# Fitting a minibinder to a bacterial hydrogenase maturation protease

A histidine sits next to a proline in a loop of this bacterial hydrogenase maturation protease, offering a ring that can both stack and form hydrogen bonds. Nearby helices add greasy leucines and an isoleucine, interspersed with polar residues. Our binder for this site is a helical protein of 81 residues.

The target sequence is: MKTLVLGLGNELYGDDGVGIEVIHELHNDPVIKKLSQHHSLELKASNLTGLKLLDLIADFDVLLIIDTIKSDQPTTGKIRLLDGSELRHIPGPSPHYVSIPQMIELGHQIGLKMPWIVKIIAVEAKNIYQLGEGLTPEMKTSIPHIVRSVTQILEEVLS

The starting binder is: SIQDKLRKLQERELEKMPDDPKEAREFLYRIGKFFEGQEDHPLVKYLRENDISNFTKKEAEEVAEKYVDEDELVFILFRLQ

Structure prediction before any mutation:
């Protein structure tokens, strides 16, 4: 099984860069190095959106996405594990806003091999819509916990 | 390539439209609705400023392809299935 861990976000918008930073930390993680010895495992960070993501996610069996969400009362750095289908009901006023389930369906329709195991590690954040470089100190403090959660989920999915 | 596959999907969906002025007009208005609220979008401006009542299928396709980015158009056609 080919596995992709994909960190999505935009470092220009504060804590919206958390997925990118987690991928950076994962490259040096001992659990990841061990898993890579026995599994086909790729780690990617991207600020791409919409149909550009098709190239990134095609030909993988397992897709694990690290991304931010804003809830009504977010707890910065809190992790929620979501199935890909839980994002399909987000309405978009623009065709640039493509949910992961819609992208997988489109990929299948045009004859691509698409992931069949899709998990989303959603990281709660407060500051994702305003310009501001770098993670907040509060989010930075959460990075080790997020990394451990990602590695634990990977061990469970790849077992 | 993925771009070739997306272009083929676009071509298939465009071929489904009947060659009828009512369908051609409806096609353009349905696409325009995806950009509702973007008053400066080229297609929105075009539809506001031009009479499309008697457009052929070909004219409607040309307007869509001219004023909507290729990635946007293929996704809209996928959504309209």
């Amino acid at each position: 099984m080919k596995t992709l861990v994909l960190g999505l976000g935009n470092e220009l918008y504060g804590d919206d860069g958390v997925g990118i930073e987690v991928i950076h930390e994962l490259h040096n993680d001992p659990v990841i190095k061990k898993l890579s010895q026995h599994h086909s495992l790729e780690l990617k960070a991207s600020n791409l959106t919409g149909l550009k993501l098709l190239d990134l996610i095609a030909d993988f069996d397992v897709l694990l996405i690290i991304d931010t969400i804003k809830s009504d009362q977010p707890t910065t750095g809190k992790i929620r594990l979501l199935d890909g289908s839980e994002l399909r009901h987000i309405p978009g006023p623009s065709p640039h806003y493509v949910s992961i389930p819609q992208m997988i369906e489109l990929g299948h329709q045009i004859g691509l091999k698409m992931p069949w195991i899709v998990k989303i590690i959603a990281v709660e954040a407060k500051n994702i819509y305003q310009l501001g470089e770098g993670l907040t100190p509060e989010m930075k403090t959460s990075i080790p916990h997020i990394v451990r959660s990602v590695t634990q989920i990977l061990e469970e999915v790849l077992s | 390539s993925i771009q070739d596959k997306l272009r083929k999907l676009q071509e298939r969906e465009l071929e489904k439209m009947p060659d009828d002025p009512k369908e051609a007009r409806e096609f353009l208005y349905r696409i325009g609705k995806f950009f509702e609220g973007q008053e400066d979008h080229p297609l929105v401006k075009y539809l506001r400023e031009n009479d499309i009542s008697n457009f052929t299928k070909k004219e409607a396709e040309e307007v869509a392809e001219k004023y909507v980015d290729e990635d946007e158009l293929v996704f809209i056609l996928f959504r309209l299935q």

Verdicts on binding rest on predicted interfaces, so structures and outcomes alike are computed, not measured. Each mutant is made from the working design, the best binder so far, and replaces it only by improving on it. Substitutions are always in the binder.

## The target's loop and the helix that follows it

How does p.Phe35Tyr affect the predicted favourability of binding? It is essentially unaffected. Phe35, in the binder's second helix, rests against the target's Pro95. Tyrosine keeps that contact and also reaches His96, but the extra reach brings no clear benefit, so phenylalanine stays.

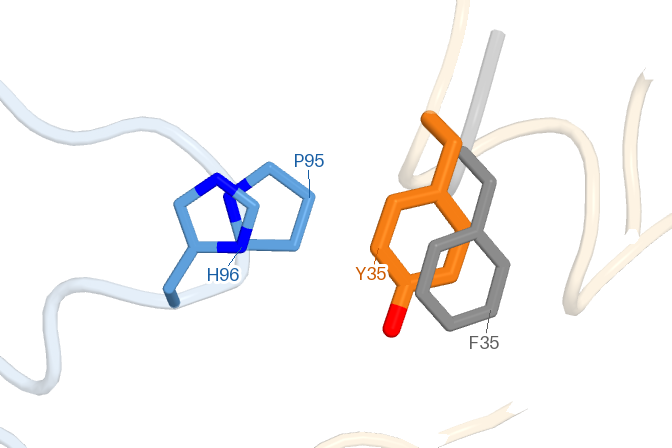
Close-up of p.Phe35Tyr beside target Pro95 and His96, with the old side chain gray, the new one orange and target residues blue. Throughout, dashed lines are the polar contacts of just the one model drawn; the text goes by what most predictions agree on, which may be fewer bonds.

What change in predicted affinity follows p.Glu72Ile/p.Phe75Tyr? It falls sharply. Both positions lie in the binder's fifth helix. Glu72 touches the target's Pro95 and hydrogen-bonds to His96, while Phe75 nestles among Leu51, Pro95, Val98 and Gln102. The mutant cannot be placed reliably on the target. Isoleucine's side chain cannot hydrogen-bond, and tyrosine brings a hydroxyl into a mostly oily pocket, so either could be responsible.

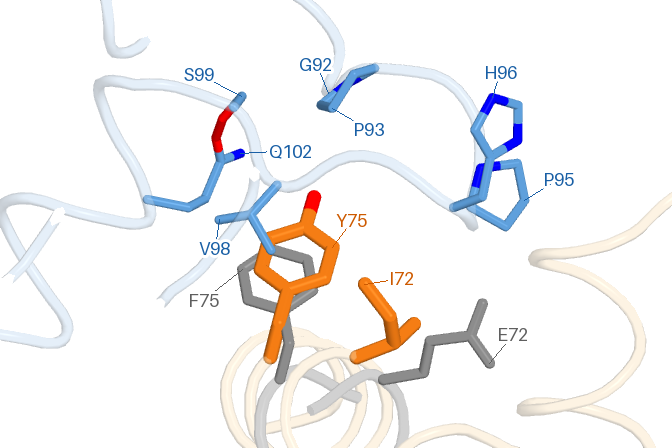
Close-up of p.Glu72Ile/p.Phe75Tyr with target residues including Pro95, His96, Val98 and Gln102.

What does p.Arg12Leu/p.Phe78Ile do to the modelled affinity? It lowers it greatly. Arg12, in the binder's first helix, only grazes the target's Gln109, whereas Phe78, in the fifth, lies across Glu105, Leu106 and Gln109. Again the mutant's placement is uncertain. Isoleucine may cover that surface poorly compared with a flat ring, although the loss of arginine could also matter.

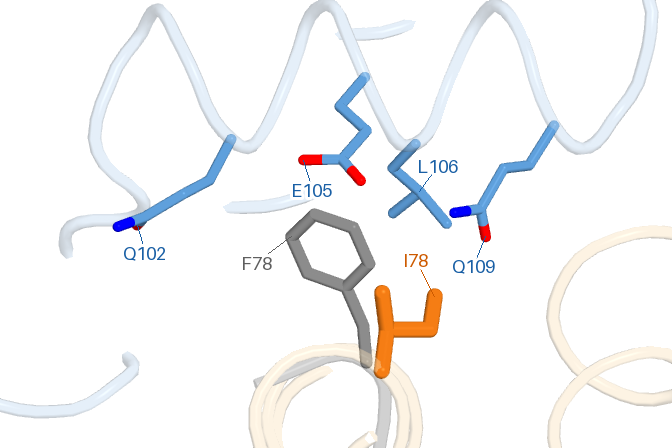
Close-up of p.Phe78Ile with target Gln102, Glu105, Leu106 and Gln109.

Is the binder improved by p.Phe34Trp/p.Phe78Trp? It appears not; predicted binding worsens. Phe34, in the second helix, skims the target's Pro93, Ser94 and Pro95, and tryptophan there finds no lasting contact. The binder's Trp78 keeps target Glu105 and Leu106, adds Gln102 and hydrogen-bonds to Gln109, but the binder's Gln81 loses its own bond to Gln109. The larger ring may simply trade one interaction for another, and the decline cannot be assigned to either tryptophan.

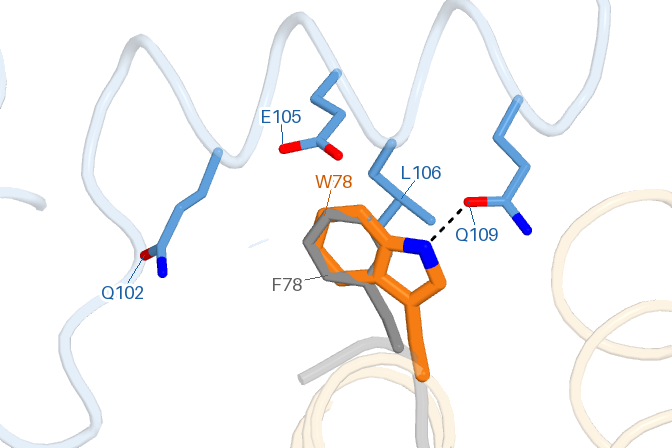
Close-up of p.Phe78Trp with target Gln102, Glu105, Leu106 and Gln109.

## The histidine and the leucine patch

If we introduce p.Gln38Glu, should we expect a better binder? Yes, an improvement is expected. Gln38, in a binder loop, only brushes the target's Pro93 and Ser94. Glutamate hydrogen-bonds to His96, and the binder's Phe34 now settles against Pro95. Glutamine and glutamate are nearly the same size, so the gain probably comes from the carboxylate, a good partner for a histidine ring. This mutant becomes the working design.

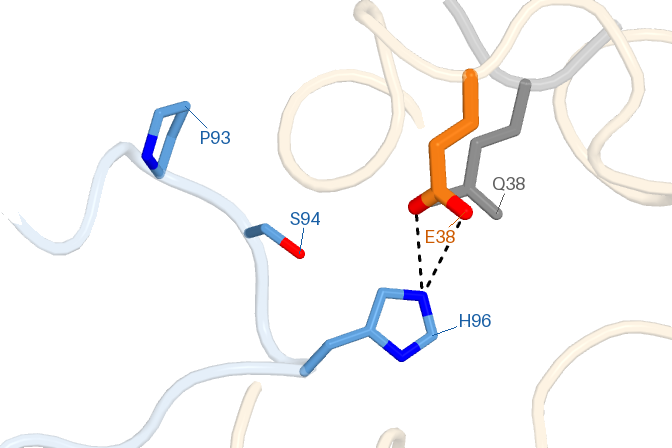
Close-up of p.Gln38Glu with target Pro93, Ser94 and His96.

Is p.Ile2Leu/p.Lys5Glu predicted to bind worse than the working design? Yes, much worse. In the binder's first helix, Ile2 touches the target's Leu54, Asp55 and Leu112, while Lys5 lies along Ile110 and Leu112. Both replacements let go of Leu112 and keep the other contacts. Leucine branches differently from isoleucine, and glutamate offers less hydrocarbon than lysine, so together they plausibly leave this greasy patch less well covered.

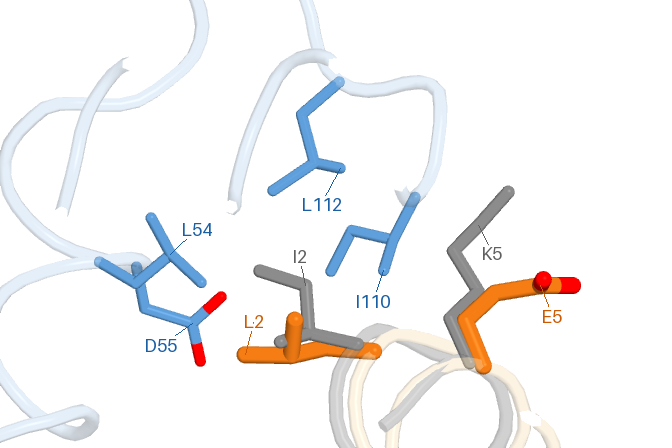
Close-up of p.Ile2Leu/p.Lys5Glu with target Leu54, Asp55, Ile110 and Leu112.

How does the computed favourability of binding respond to p.Glu72Met? It goes down. Methionine touches the target's His96 but gives up glutamate's hydrogen bond to it and the contact with Pro95. The binder's Phe35 and Ile76 also lose Pro95. Since this substitution comes alone, it suggests that Glu72 helps seat its neighbours against the loop.

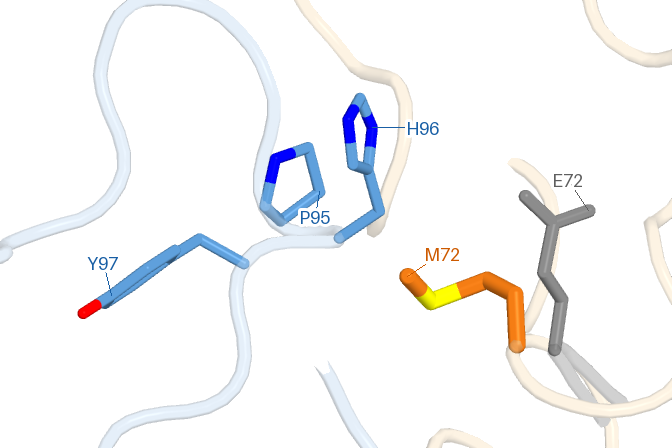
Close-up of p.Glu72Met with target Pro95, His96 and Tyr97.

How does predicted affinity change with p.Leu6Tyr/p.Glu38Arg? It drops steeply. Leu6, in the binder's first helix, fits among the target's Leu54, Leu106 and Ile110, and Glu38 bonds to His96. No dependable arrangement emerges for the mutant. Tyrosine may crowd the hydrophobic patch, and arginine reverses the charge beside the histidine, but their effects cannot be separated.

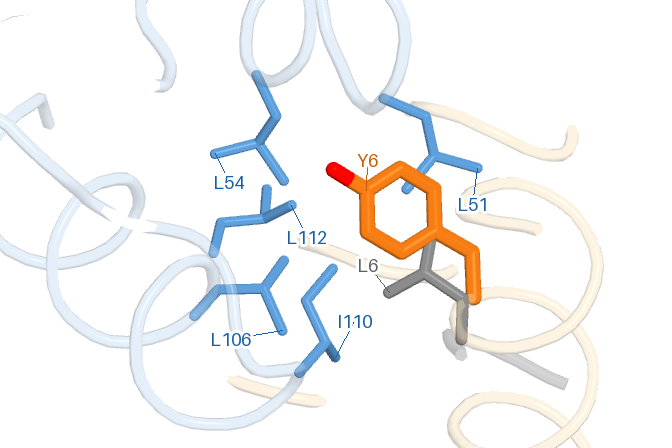
Close-up of p.Leu6Tyr with target Leu51, Leu54, Leu106, Ile110 and Leu112.

What does p.Phe34Trp do to predicted affinity on its own? It lowers it greatly. The binder's Phe34 rests on the target's Pro95, and tryptophan spreads over Pro93 and Ser94 as well. These contacts do not explain the loss. The bulkier ring may fit awkwardly, which would also agree with the earlier mutant carrying it.

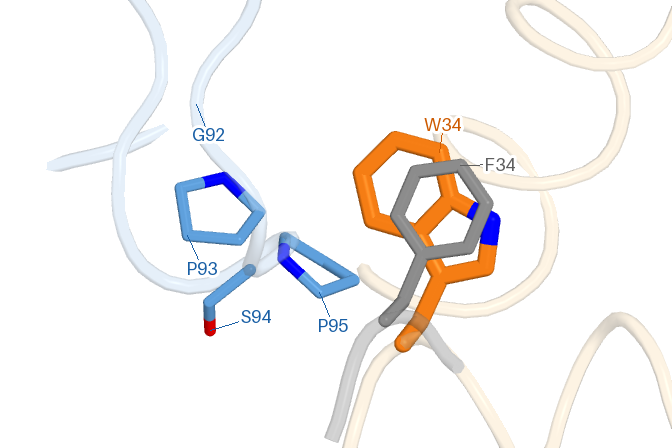
Close-up of p.Phe34Trp with target Gly92, Pro93, Ser94 and Pro95.

## The binder's first and fifth helices

Does p.Ile2Val/p.Val74Ile improve the binder? It appears so; predicted binding strengthens. Valine at binder position 2 keeps isoleucine's contacts with target Leu54, Asp55 and Leu112. In the fifth helix, Val74 scarcely reaches the target's Leu51, while the longer isoleucine sits against it. The binder's Phe35 also gains contact with His96. Better filling beside Leu51 is a plausible cause, though neither substitution is tested alone. Both enter the working design.

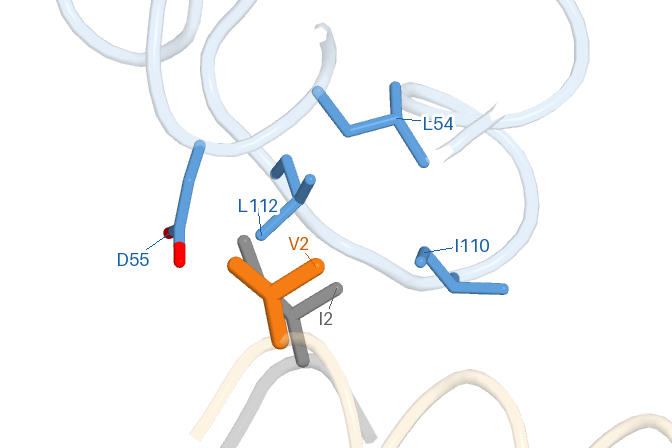
Close-up of p.Ile2Val with target Leu54, Asp55, Ile110 and Leu112.

Should we expect an improvement from p.Lys5Arg? No, expect no meaningful change. Arginine keeps lysine's contacts with the target's Ile110 and Leu112 and adds hydrogen bonds to the backbone of Ile110 and Gly111. Such bonds may do little more than replace bonds to water, leaving the long stalk common to both residues as the useful part. Lysine stays.

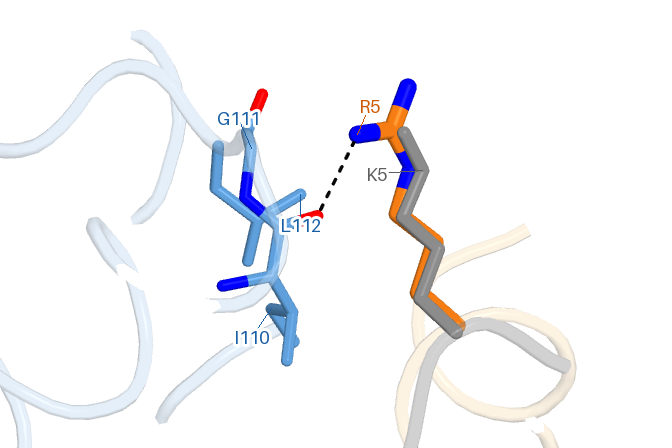
Close-up of p.Lys5Arg with target Ile110, Gly111 and Leu112.

Is p.Glu72His/p.Phe75Met a worse binder than the working design? Yes, it is predicted to bind far worse. The binder's His72 touches target His96 and bonds to its backbone, while Met75 keeps Leu51, Val98 and Gln102 and adds Leu106. Both lose Pro95, as does the binder's Phe35. The binder's Asp71 also exchanges its salt bridge with target Lys52 for a bond to the Leu51 backbone. The new contacts apparently cannot offset a loosened hold on the proline and the lost charge pair.

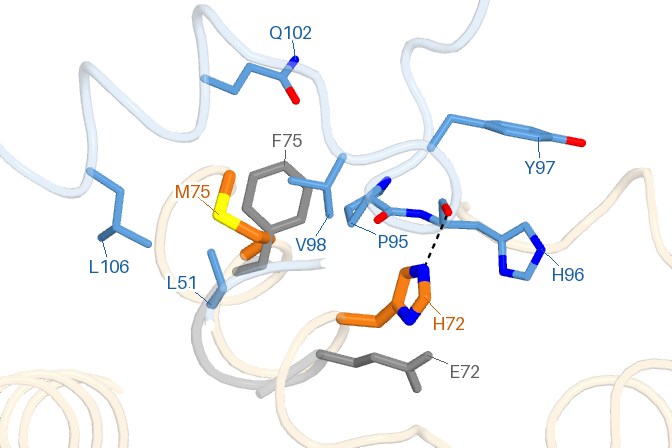
Close-up of p.Glu72His/p.Phe75Met with target residues including Leu51, Pro95, His96, Val98 and Leu106.

## Around the target's proline

How is the predicted favourability of binding affected by p.Glu38Thr/p.Arg79Thr? It goes down. The binder's Glu38 touches and bonds to target His96, and Arg79, in the fifth helix, bonds to the backbone of target Gly92. Neither threonine keeps a stable contact, and the binder's Phe35 loses His96. Threonine is probably too short to span these gaps, though we cannot tell which loss costs more.

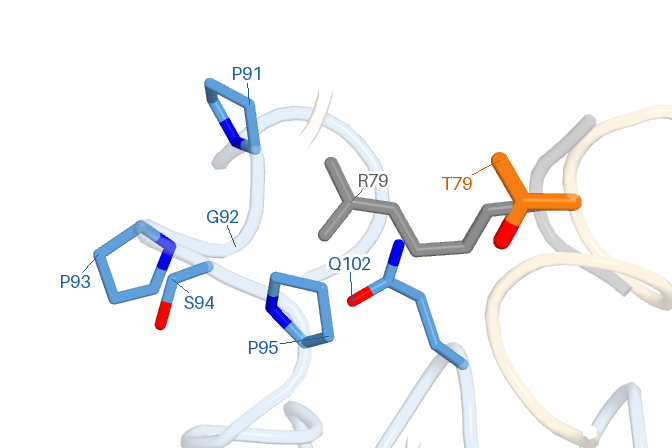
Close-up of p.Arg79Thr with target Pro91, Gly92, Pro93, Ser94, Pro95 and Gln102.

What happens to predicted affinity with p.Phe34Met? It holds steady. Methionine lies against the target's Pro95 just as phenylalanine does, which suggests that a moderately sized hydrophobic side chain is enough here, with or without a ring. The working design keeps Phe34.

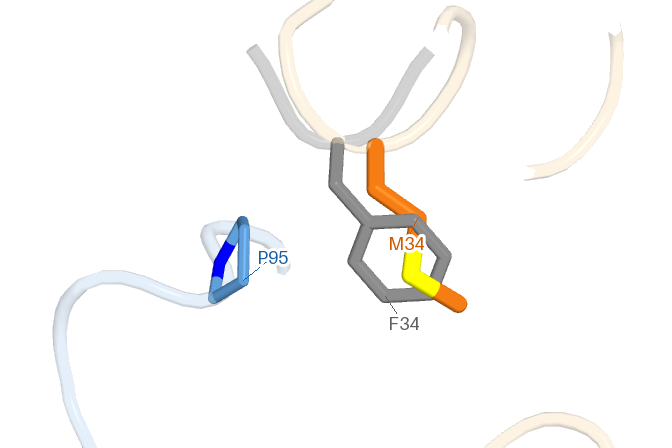
Close-up of p.Phe34Met with target Pro95.

What does p.Phe35Tyr/p.Phe75Ile do to the computed affinity? It raises it. The binder's Tyr35 keeps phenylalanine's contacts with target Pro95 and His96. Ile75 holds Leu51, Pro95 and Val98 but no longer touches Gln102. The binder's Glu72 now lies against His96, and its Arg79 bonds to the backbone of target Ser94 and Tyr97. A smaller residue at 75 may let the loop draw closer. Tyr35 alone made little difference earlier, which points toward Ile75, but that was in a different background. Both substitutions are carried forward.

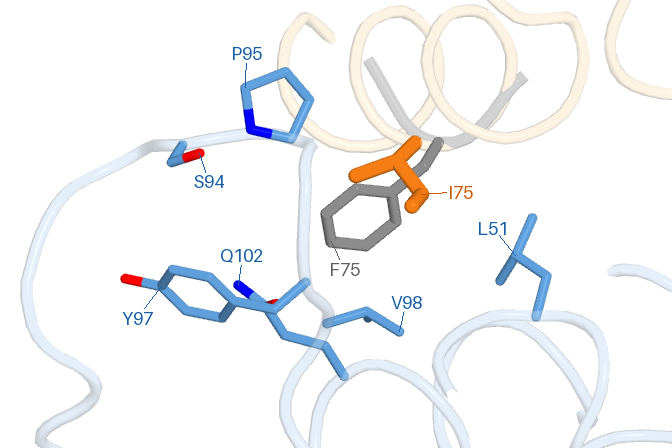
Close-up of p.Phe75Ile with target Leu51, Ser94, Pro95, Tyr97, Val98 and Gln102.

Is the binder improved by p.Glu72Arg? It appears not; predicted binding is much weaker. Glutamate touches the target's Pro95 and bonds to His96, whereas arginine finds no consistent partner. The binder's Phe34 and Tyr35 lose Pro95, and its Lys5 loses Leu112. New hydrogen bonds, from binder Gln3 to target Asp55 and from binder Gln3 and Asp71 to the Leu51 backbone, do not compensate. Removing the acid and adding a long cation seems to shift the whole interface.

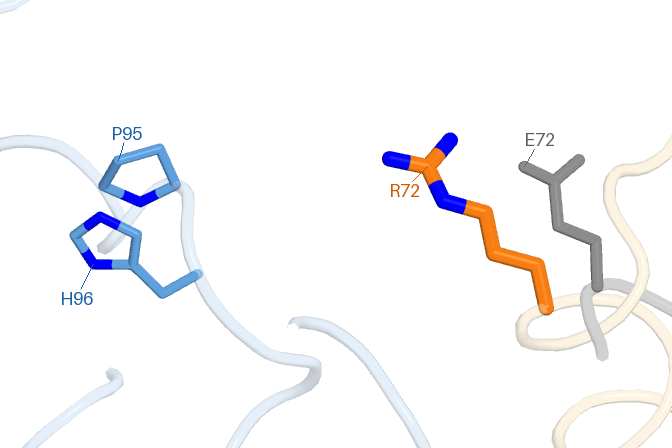
Close-up of p.Glu72Arg with target Pro95 and His96.

## What this target wants

The best design carries p.Ile2Val/p.Phe35Tyr/p.Gln38Glu/p.Val74Ile/p.Phe75Ile. It is predicted to bind far better than the starting binder, and its interface is modelled with confidence.

Its sequence is: SVQDKLRKLQERELEKMPDDPKEAREFLYRIGKFYEGEEDHPLVKYLRENDISNFTKKEAEEVAEKYVDEDELIIILFRLQ

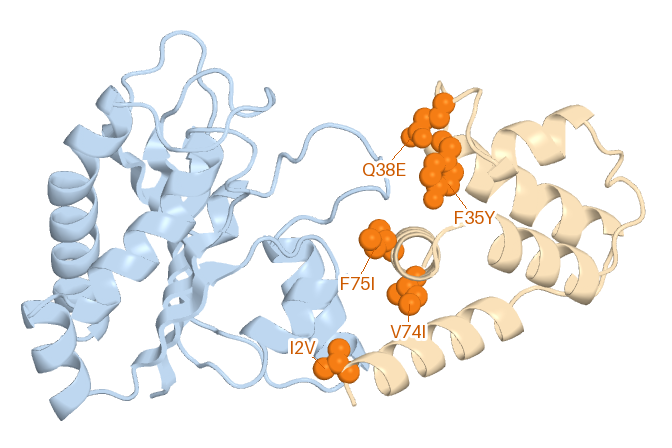
The whole final complex, with the target pale blue, the binder pale orange and the side chains that differ from the start as orange spheres.

The predictions favor glutamates at binder positions 38 and 72, both hydrogen-bonded to the target's His96. Every mutant that replaces either glutamate fares worse. Around target Pro95, they favor hydrophobic cover from phenylalanine or methionine at binder position 34, an aromatic ring at 35, and isoleucines at 75 and 76, with Ile74 and Ile75 meeting target Leu51.

On the target's Leu54, Ile110 and Leu112, the favored designs place Val2, Leu6, Leu9 and a long lysine or arginine at position 5. They also keep Phe78 against target Leu106, Asp71 paired with target Lys52, Arg79 reaching the target loop's backbone, and Gln81 bonded to target Gln109, though none of these is tested alone.

The predictions argue most directly against tryptophan at binder position 34 and against giving up the acid at 72. More broadly, they disfavor changes that pull the binder off the target's Pro95, even when new hydrogen bonds appear elsewhere.